The target is a YozE SAM-like domain-containing protein from an Anaerolineales bacterium.

Target sequence: MKFKEWLLKQKERKDSVGTLARALADVDPRKFGRDSRRRKPDEHRRWARIVTRYGTMAHVQAFNQAWREFSKTQASREKTA

Starting nanobody, numbered sequentially along the chain: QVQLQESGGGLVQAGGSLRLSCAAAGRISRLINIGWFRQAPGKEREFVGTMRWFSGTTYYADSVKGRFIISRDNAKNTVYLQMNSLKPEDTAVYYCAANRVFSPEEEYYVYWGQGTQVTVSS

Co-folded model of the target and the binder:
């Protein structure tokens, strides 16, 4: 599961992760900002650059929390696959 | 450095319609939000609505929802505010504003036009 797919499921939350989910809902990380078509950075680095460049400090903090939660989901999926 | 110029203001009767334009120039590719604020004499400036430059997603204040429509013309780098069913309470100077962050809150708007007067007569 991609980070955005997970994040969009968080849109109804009332906490900072919910706020971030709504702020990024219309952002396509492949189209947003400049990237090199020769090399694709890992998913975390790509999103971190977007949030750091265009987010508030609160968005950055929420992103760190959201990524920790998302990573736990990915670890569980790998164990069961 | 982004320059914004509003146009299209004027006098209109209640129930009428008016379309404002905001022409954007400069380094506009990095804009996140471009939107509209208004200020009546003696009142605080208030949010009207905004559009995400890259996606076209729009958000409106409750007081104008269903009556005002924000749109854009990418070829002209212009954002429009179509104002329908106008009321005397809509009388204000309307400002186009833009920012480079995801938050649409007024404090994050750093580029502002000079404003255009809209007067709605009863």
């Amino acid at each position: 599961m991609k980070f955005k797919e997970w994040l969009l499921k968080q849109k109804e939350r009332k906490d900072s992760v919910g706020t971030l989910a709504r702020a990024l809902a219309d952002v396509d990380p492949r189209k947003f900002g400049r990237d090199s078509r020769r090399r694709k950075p890992d998913e975390h680095r790509r999103w971190a650059r977007i949030v750091t460049r265009y987010g508030t400090m609160a968005h950055v903090q929420a992103f760190n929390q959201a990524w920790r939660e998302f990573s736990k989901t990915q670890a569980s999926r790998e164990k069961t696959a | 450095q982004v320059q914004l110029q509003e146009s299209g203001g004027g006098l209109v009767q209640a129930g009428g319609s008016l379309r404002l334009s905001c022409a954007a120039a400069g380094r506009i590719s990095r804009l996140i939000n471009i939107g509209w604020f208004r200020q009546a004499p003696g009142k605080e400036r208030e949010f009207v609505g905004t559009m995400r430059w890259f996606s076209g997603t729009t958000y409106y204040a409750d007081s104008v929802k269903g009556r005002f429509i924000i749109s854009r013309d990418n070829a002209k780098n212009t954002v429009y505010l179509q104002m329908n069913s106008l009321k005397p309470e809509d009388t204000a100077v309307y400002y186009c504003a833009a920012n480079r962050v995801f938050s649409p809150e007024e404090e994050y708007y750093v580029y502002w036009g000079q404003g255009t007067q809209v007067t709605v007569s009863s």

All structures and effects on binding described here are computed predictions, not measurements.

## Candidate 1: I32L and F54L

With I32L and F54L, the candidate ranks far worse than the starting design. In the binder, Ile32 of CDR1 rests against target Phe32 and Tyr54, while Phe54 of CDR2 lies against target Asp26, Val27 and Phe32. The variant has no reliable placement on the target. Both leucines are hydrophobic, so shape may matter here, but neither substitution can be singled out.

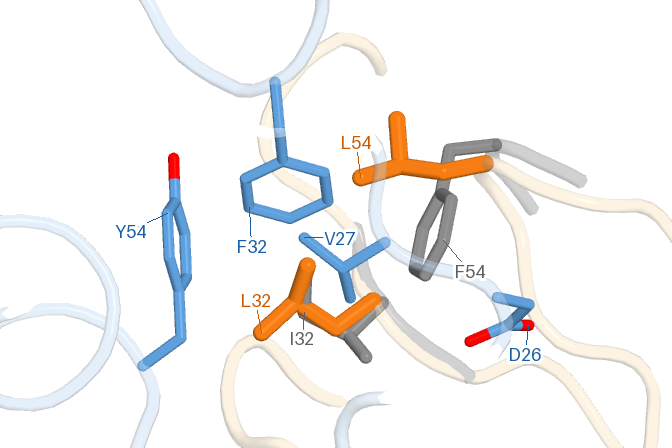
F54L and I32L are overlaid on the earlier pose near target Asp26, Val27, Phe32 and Tyr54, with old side chains gray, new ones orange and target residues blue. The close-ups each come from a single predicted structure, whose polar contacts are dashed; the discussion ignores those that don't recur across predictions.

## Candidate 2: R30N and F54G

R30N together with F54G is predicted to weaken binding greatly, and no dependable complex emerges. Asparagine removes the positive charge of binder Arg30, in CDR1 close to target Arg53, which should ease repulsion. Glycine, however, strips away the ring that covers target Val27 and Phe32, plausibly the costlier change. The starting design stays.

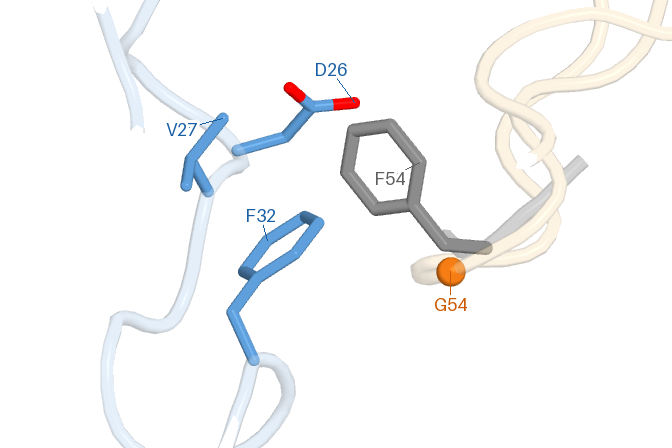
F54G is shown with target Asp26, Val27 and Phe32.

## Candidate 3: I32V and Y108D

Predicted affinity decreases sharply with I32V and Y108D. Valine shortens the binder side chain that meets target Phe32 and Tyr54. In CDR3, aspartate puts a small charged group in place of the tyrosine lying against target Thr56. Either loss of packing could explain why the binder's position becomes uncertain, and neither substitution is kept.

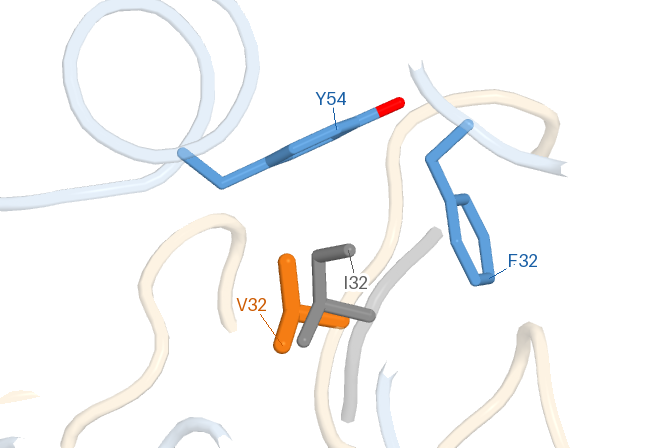
I32V appears beside target Phe32 and Tyr54.

## Candidate 4: R30S and V110G

The candidate carrying R30S and V110G ranks better and becomes the best design so far. Binder Arg30 holds a positive charge near target Arg53, whereas the neutral Ser30 makes no lasting contact. Position 110 in CDR3 has no stable contact as either valine or glycine. Relief of repulsion is a reasonable explanation, although V110G may contribute indirectly. Both are carried forward.

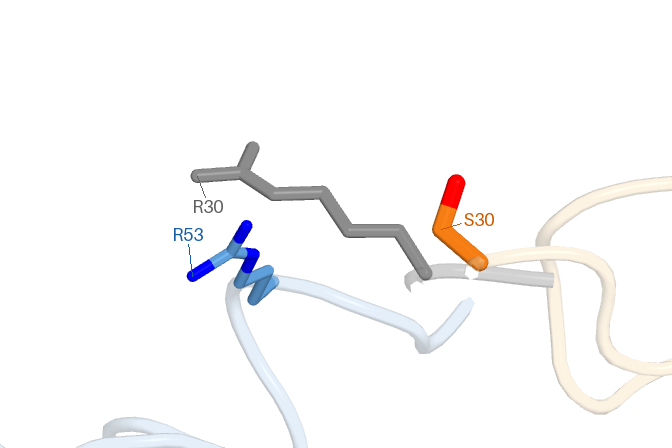
R30S is shown with target Arg53.

## Candidate 5: R52S and F102L

Combining R52S with F102L is predicted to weaken binding severely. Binder Arg52, in CDR2, lies against target Asp26, forms a salt bridge with it and hydrogen bonds to the backbone of Ala23. Binder Phe102, in CDR3, nestles among target Leu24, Val27, Phe32, Ile50 and Tyr54, with a backbone-to-backbone hydrogen bond to Tyr54. Serine lacks arginine's charge and reach, and leucine is smaller than phenylalanine. Either could account for the unresolved binding mode, and both are dropped.

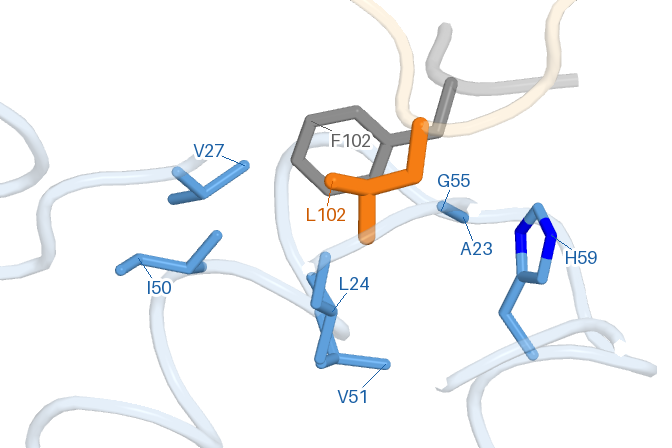
F102L is drawn among target Ala23, Leu24, Val27, Ile50, Val51, Gly55 and His59.

## Candidate 6: P104I and E105A

P104I and E105A increase predicted affinity, and both join the best design so far. Neither of these CDR3 positions touches the target consistently, before or after, so the contacts do not explain the gain. Replacing proline frees the backbone and replacing glutamate removes a negative charge, either of which might act indirectly.

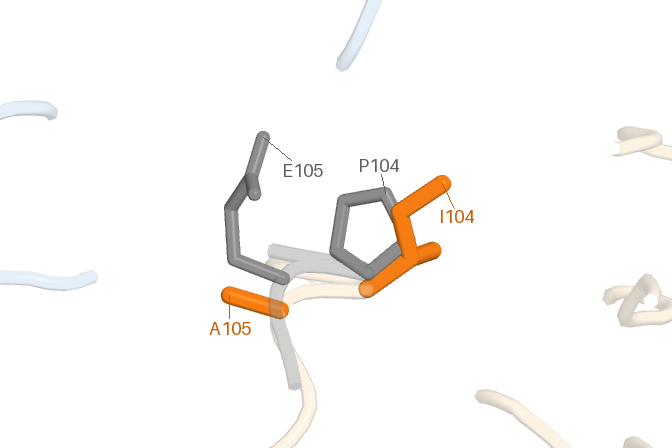
P104I and E105A are shown, with no target residue close enough to draw.

## Candidate 7: I32K and Y59F

With I32K and Y59F, the design ranks far worse, and the prediction settles on no clear arrangement. Lysine brings a charge to where binder Ile32 meets the rings of target Phe32 and Tyr54. Binder Tyr59, which only grazes target Arg22 and Asp26, loses its hydroxyl. Disturbed hydrophobic packing at position 32 seems the likelier cause, though it is not isolated. Neither substitution is retained.

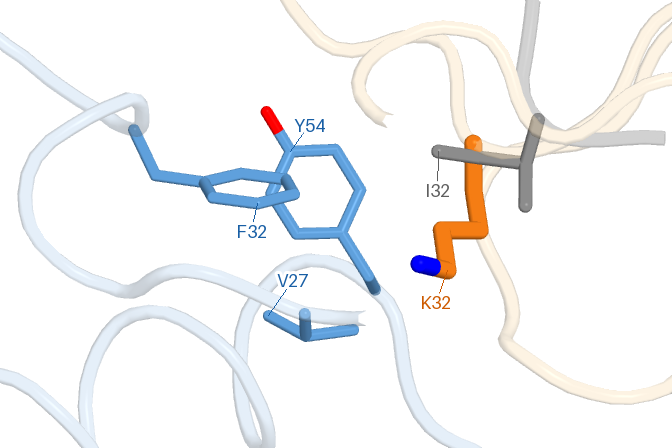
I32K appears with target Val27, Phe32 and Tyr54.

## Candidate 8: R52Y

On its own, R52Y causes a large decrease in predicted affinity and is set aside. Tyrosine can donate a hydrogen bond, but it cannot replace the salt bridge between binder Arg52 and target Asp26. With no trustworthy model of the new complex, the inference is that arginine's charge and flexible reach help anchor the binder.

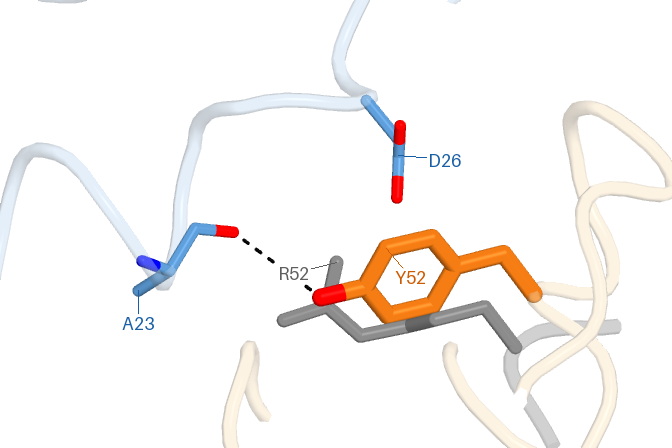
R52Y is shown beside target Ala23 and Asp26.

## Candidate 9: R52T and R100N

The pairing of R52T and R100N ranks far below the best design so far, leaving the binder without a definite position. Threonine is neutral and probably too short to bridge target Asp26 and the Ala23 backbone. Binder Arg100, in CDR3, only brushes target Tyr54. Losing Arg52 could be enough, although R100N may add to the effect.

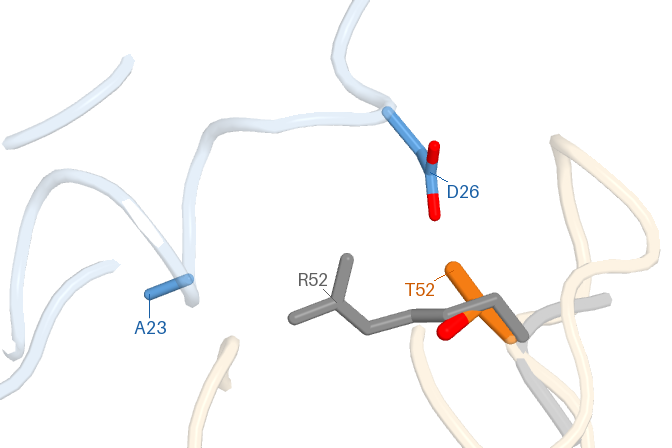
R52T is drawn with target Ala23 and Asp26.

## Candidate 10: R100E and V101L

R100E with V101L is predicted to weaken binding, and the pair is not kept. Binder Glu100 lightly touches target Arg53 and Tyr54, where Arg100 grazed only Tyr54. The opposite charges look favorable, but no salt bridge appears. Next door, Leu101 rests on target Tyr54 just as Val101 did, so its extra bulk finds no new partner. These contacts do not clearly explain the decline.

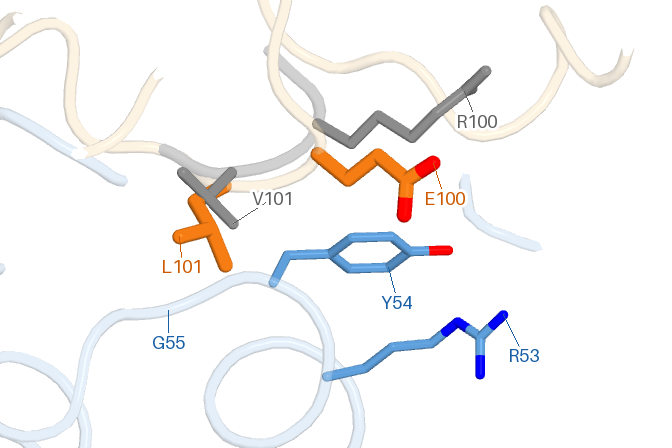
V101L and R100E are shown with target Arg53, Tyr54 and Gly55.

## Candidate 11: R52H and Y108L

Predicted affinity decreases steeply with R52H and Y108L, and no convincing complex forms. Histidine is shorter than arginine and mostly uncharged at neutral pH, making it a poor substitute opposite target Asp26. Leucine also replaces the binder ring that lies on target Thr56. Their separate effects are unknown, and neither is carried forward.

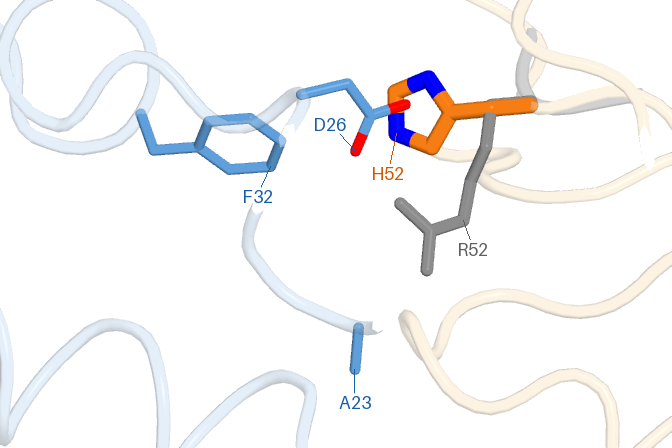
R52H is overlaid on the earlier pose near target Ala23, Asp26 and Phe32.

## Candidate 12: T57S and S103Y

A candidate with T57S and S103Y ranks far worse and is discarded. Binder Thr57, in CDR2, hydrogen bonds to target Asp26, and serine retains a hydroxyl that could do the same. Binder Ser103 just skims target Thr56 and His59, where a bulky tyrosine might cause crowding. Because the variant's placement is uncertain, this remains conjecture.

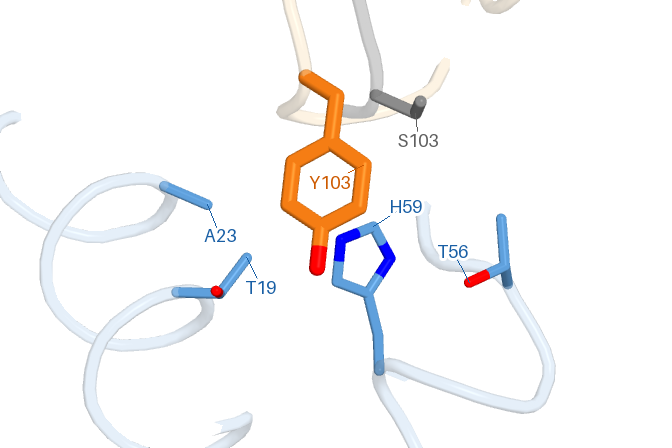
S103Y appears among target Thr19, Ala23, Thr56 and His59.

## Candidate 13: R52L

R52L alone is predicted to weaken binding greatly, so arginine stays. Leucine offers nonpolar bulk, but its side chain can neither pair with target Asp26 nor hydrogen bond to the Ala23 backbone. As with tyrosine, no credible binding mode results, which suggests that packing cannot stand in for arginine's polar interactions.

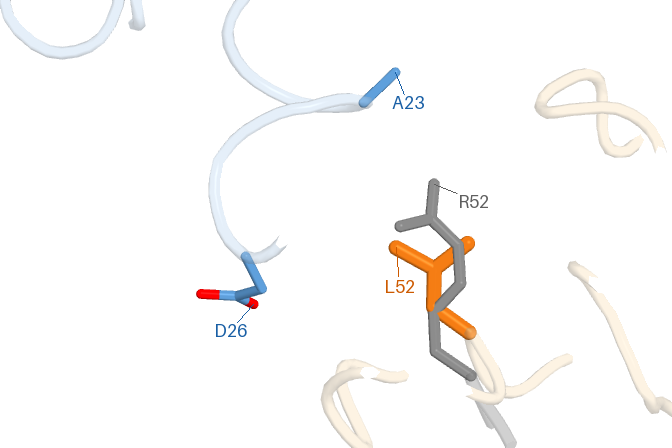
R52L is shown with target Ala23 and Asp26.

## Candidate 14: R52Y and F102Y

Together, R52Y and F102Y rank far worse than the best design so far, with the binder's orientation unresolved. In that design, binder Phe102 sits against target Leu24, Val27, Ile50 and Tyr54, a largely nonpolar setting that may not suit an added hydroxyl. R52Y already causes a large decline alone, so the result shows only that F102Y does not rescue it.

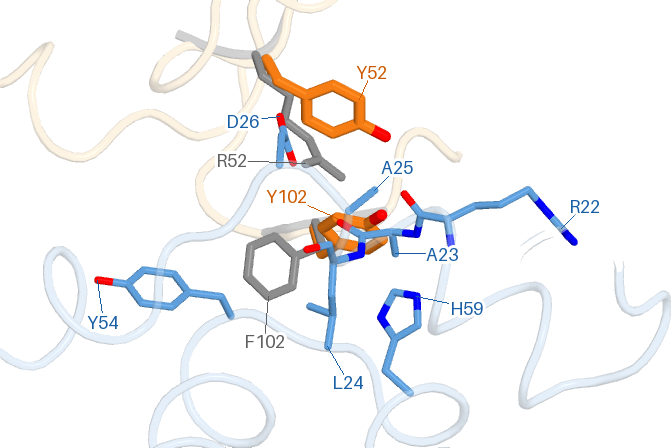
F102Y and R52Y are overlaid on the earlier pose near target Arg22, Ala23, Leu24, Ala25, Asp26, Tyr54 and His59.

## Candidate 15: V101N

V101N is predicted to strengthen binding and enters the best design so far. Binder Val101 leans on target Tyr54, whereas Asn101 lies against the neighboring loop residue Gly55 and hydrogen bonds to its backbone. Glycine leaves its backbone accessible, and asparagine's amide can engage it as the side chains of valine and leucine cannot. That bond probably accounts for the gain.

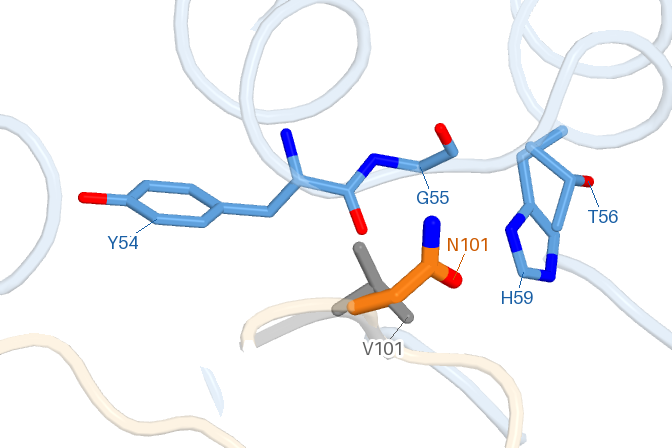
V101N is drawn with target Tyr54, Gly55, Thr56 and His59.

## Candidate 16: R52V and F102P

R52V and F102P bring a large decrease in predicted affinity, and neither is kept. Valine gives up the salt bridge to target Asp26. Proline removes the binder ring from the hydrophobic patch around target Leu24 and Ile50, and its lack of a backbone NH could disrupt the hydrogen bond to target Tyr54. Either change could explain the absence of a well-defined complex.

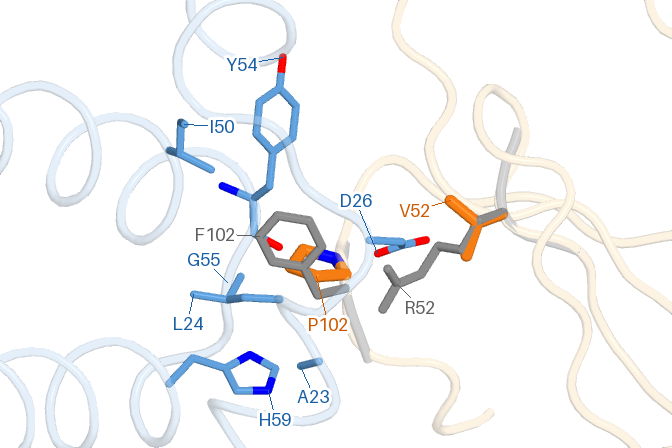
F102P and R52V are overlaid on the earlier pose near target Ala23, Leu24, Asp26, Ile50, Tyr54, Gly55 and His59.

## What the target asks of a binder

The best design overall is candidate 15, which carries R30S, V101N, P104I, E105A and V110G. It ranks far better than the starting design, and its interface is predicted with confidence.

Final sequence: QVQLQESGGGLVQAGGSLRLSCAAAGRISSLINIGWFRQAPGKEREFVGTMRWFSGTTYYADSVKGRFIISRDNAKNTVYLQMNSLKPEDTAVYYCAANRNFSIAEEYYGYWGQGTQVTVSS

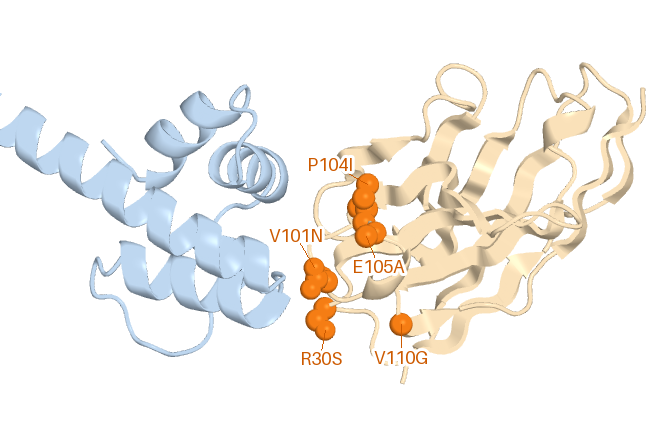
The whole final complex shows the target in pale blue and the binder in pale orange, with side chains that differ from the start as orange spheres.

The predictions favor a polar anchor at target Asp26. Binder Arg52 supplies the salt bridge and a hydrogen bond to the Ala23 backbone, while binder Ser55 and Thr57 also hydrogen bond to Asp26. Every candidate lacking Arg52 ranks far worse, including those with no other substitution.

They also favor hydrophobic cover for target Leu24, Val27, Phe32, Ile50 and Tyr54, provided by the rings of binder Phe54 and Phe102 and the branched Ile32. Binder Tyr108 adds packing on target Thr56. These residues are replaced only in paired substitutions, so their individual importance is inferred.

Around this core, the predictions favor asparagine at binder position 101, where it reaches the backbone of target Gly55. Neutral Ser30, Ile104, Ala105 and Gly110 are favored in their tested pairs, despite making no stable contact. They argue against losing Arg52 and, more tentatively, against shrinking or charging the hydrophobic side chains, adding bulk at binder position 103, or placing a positive charge near target Arg53.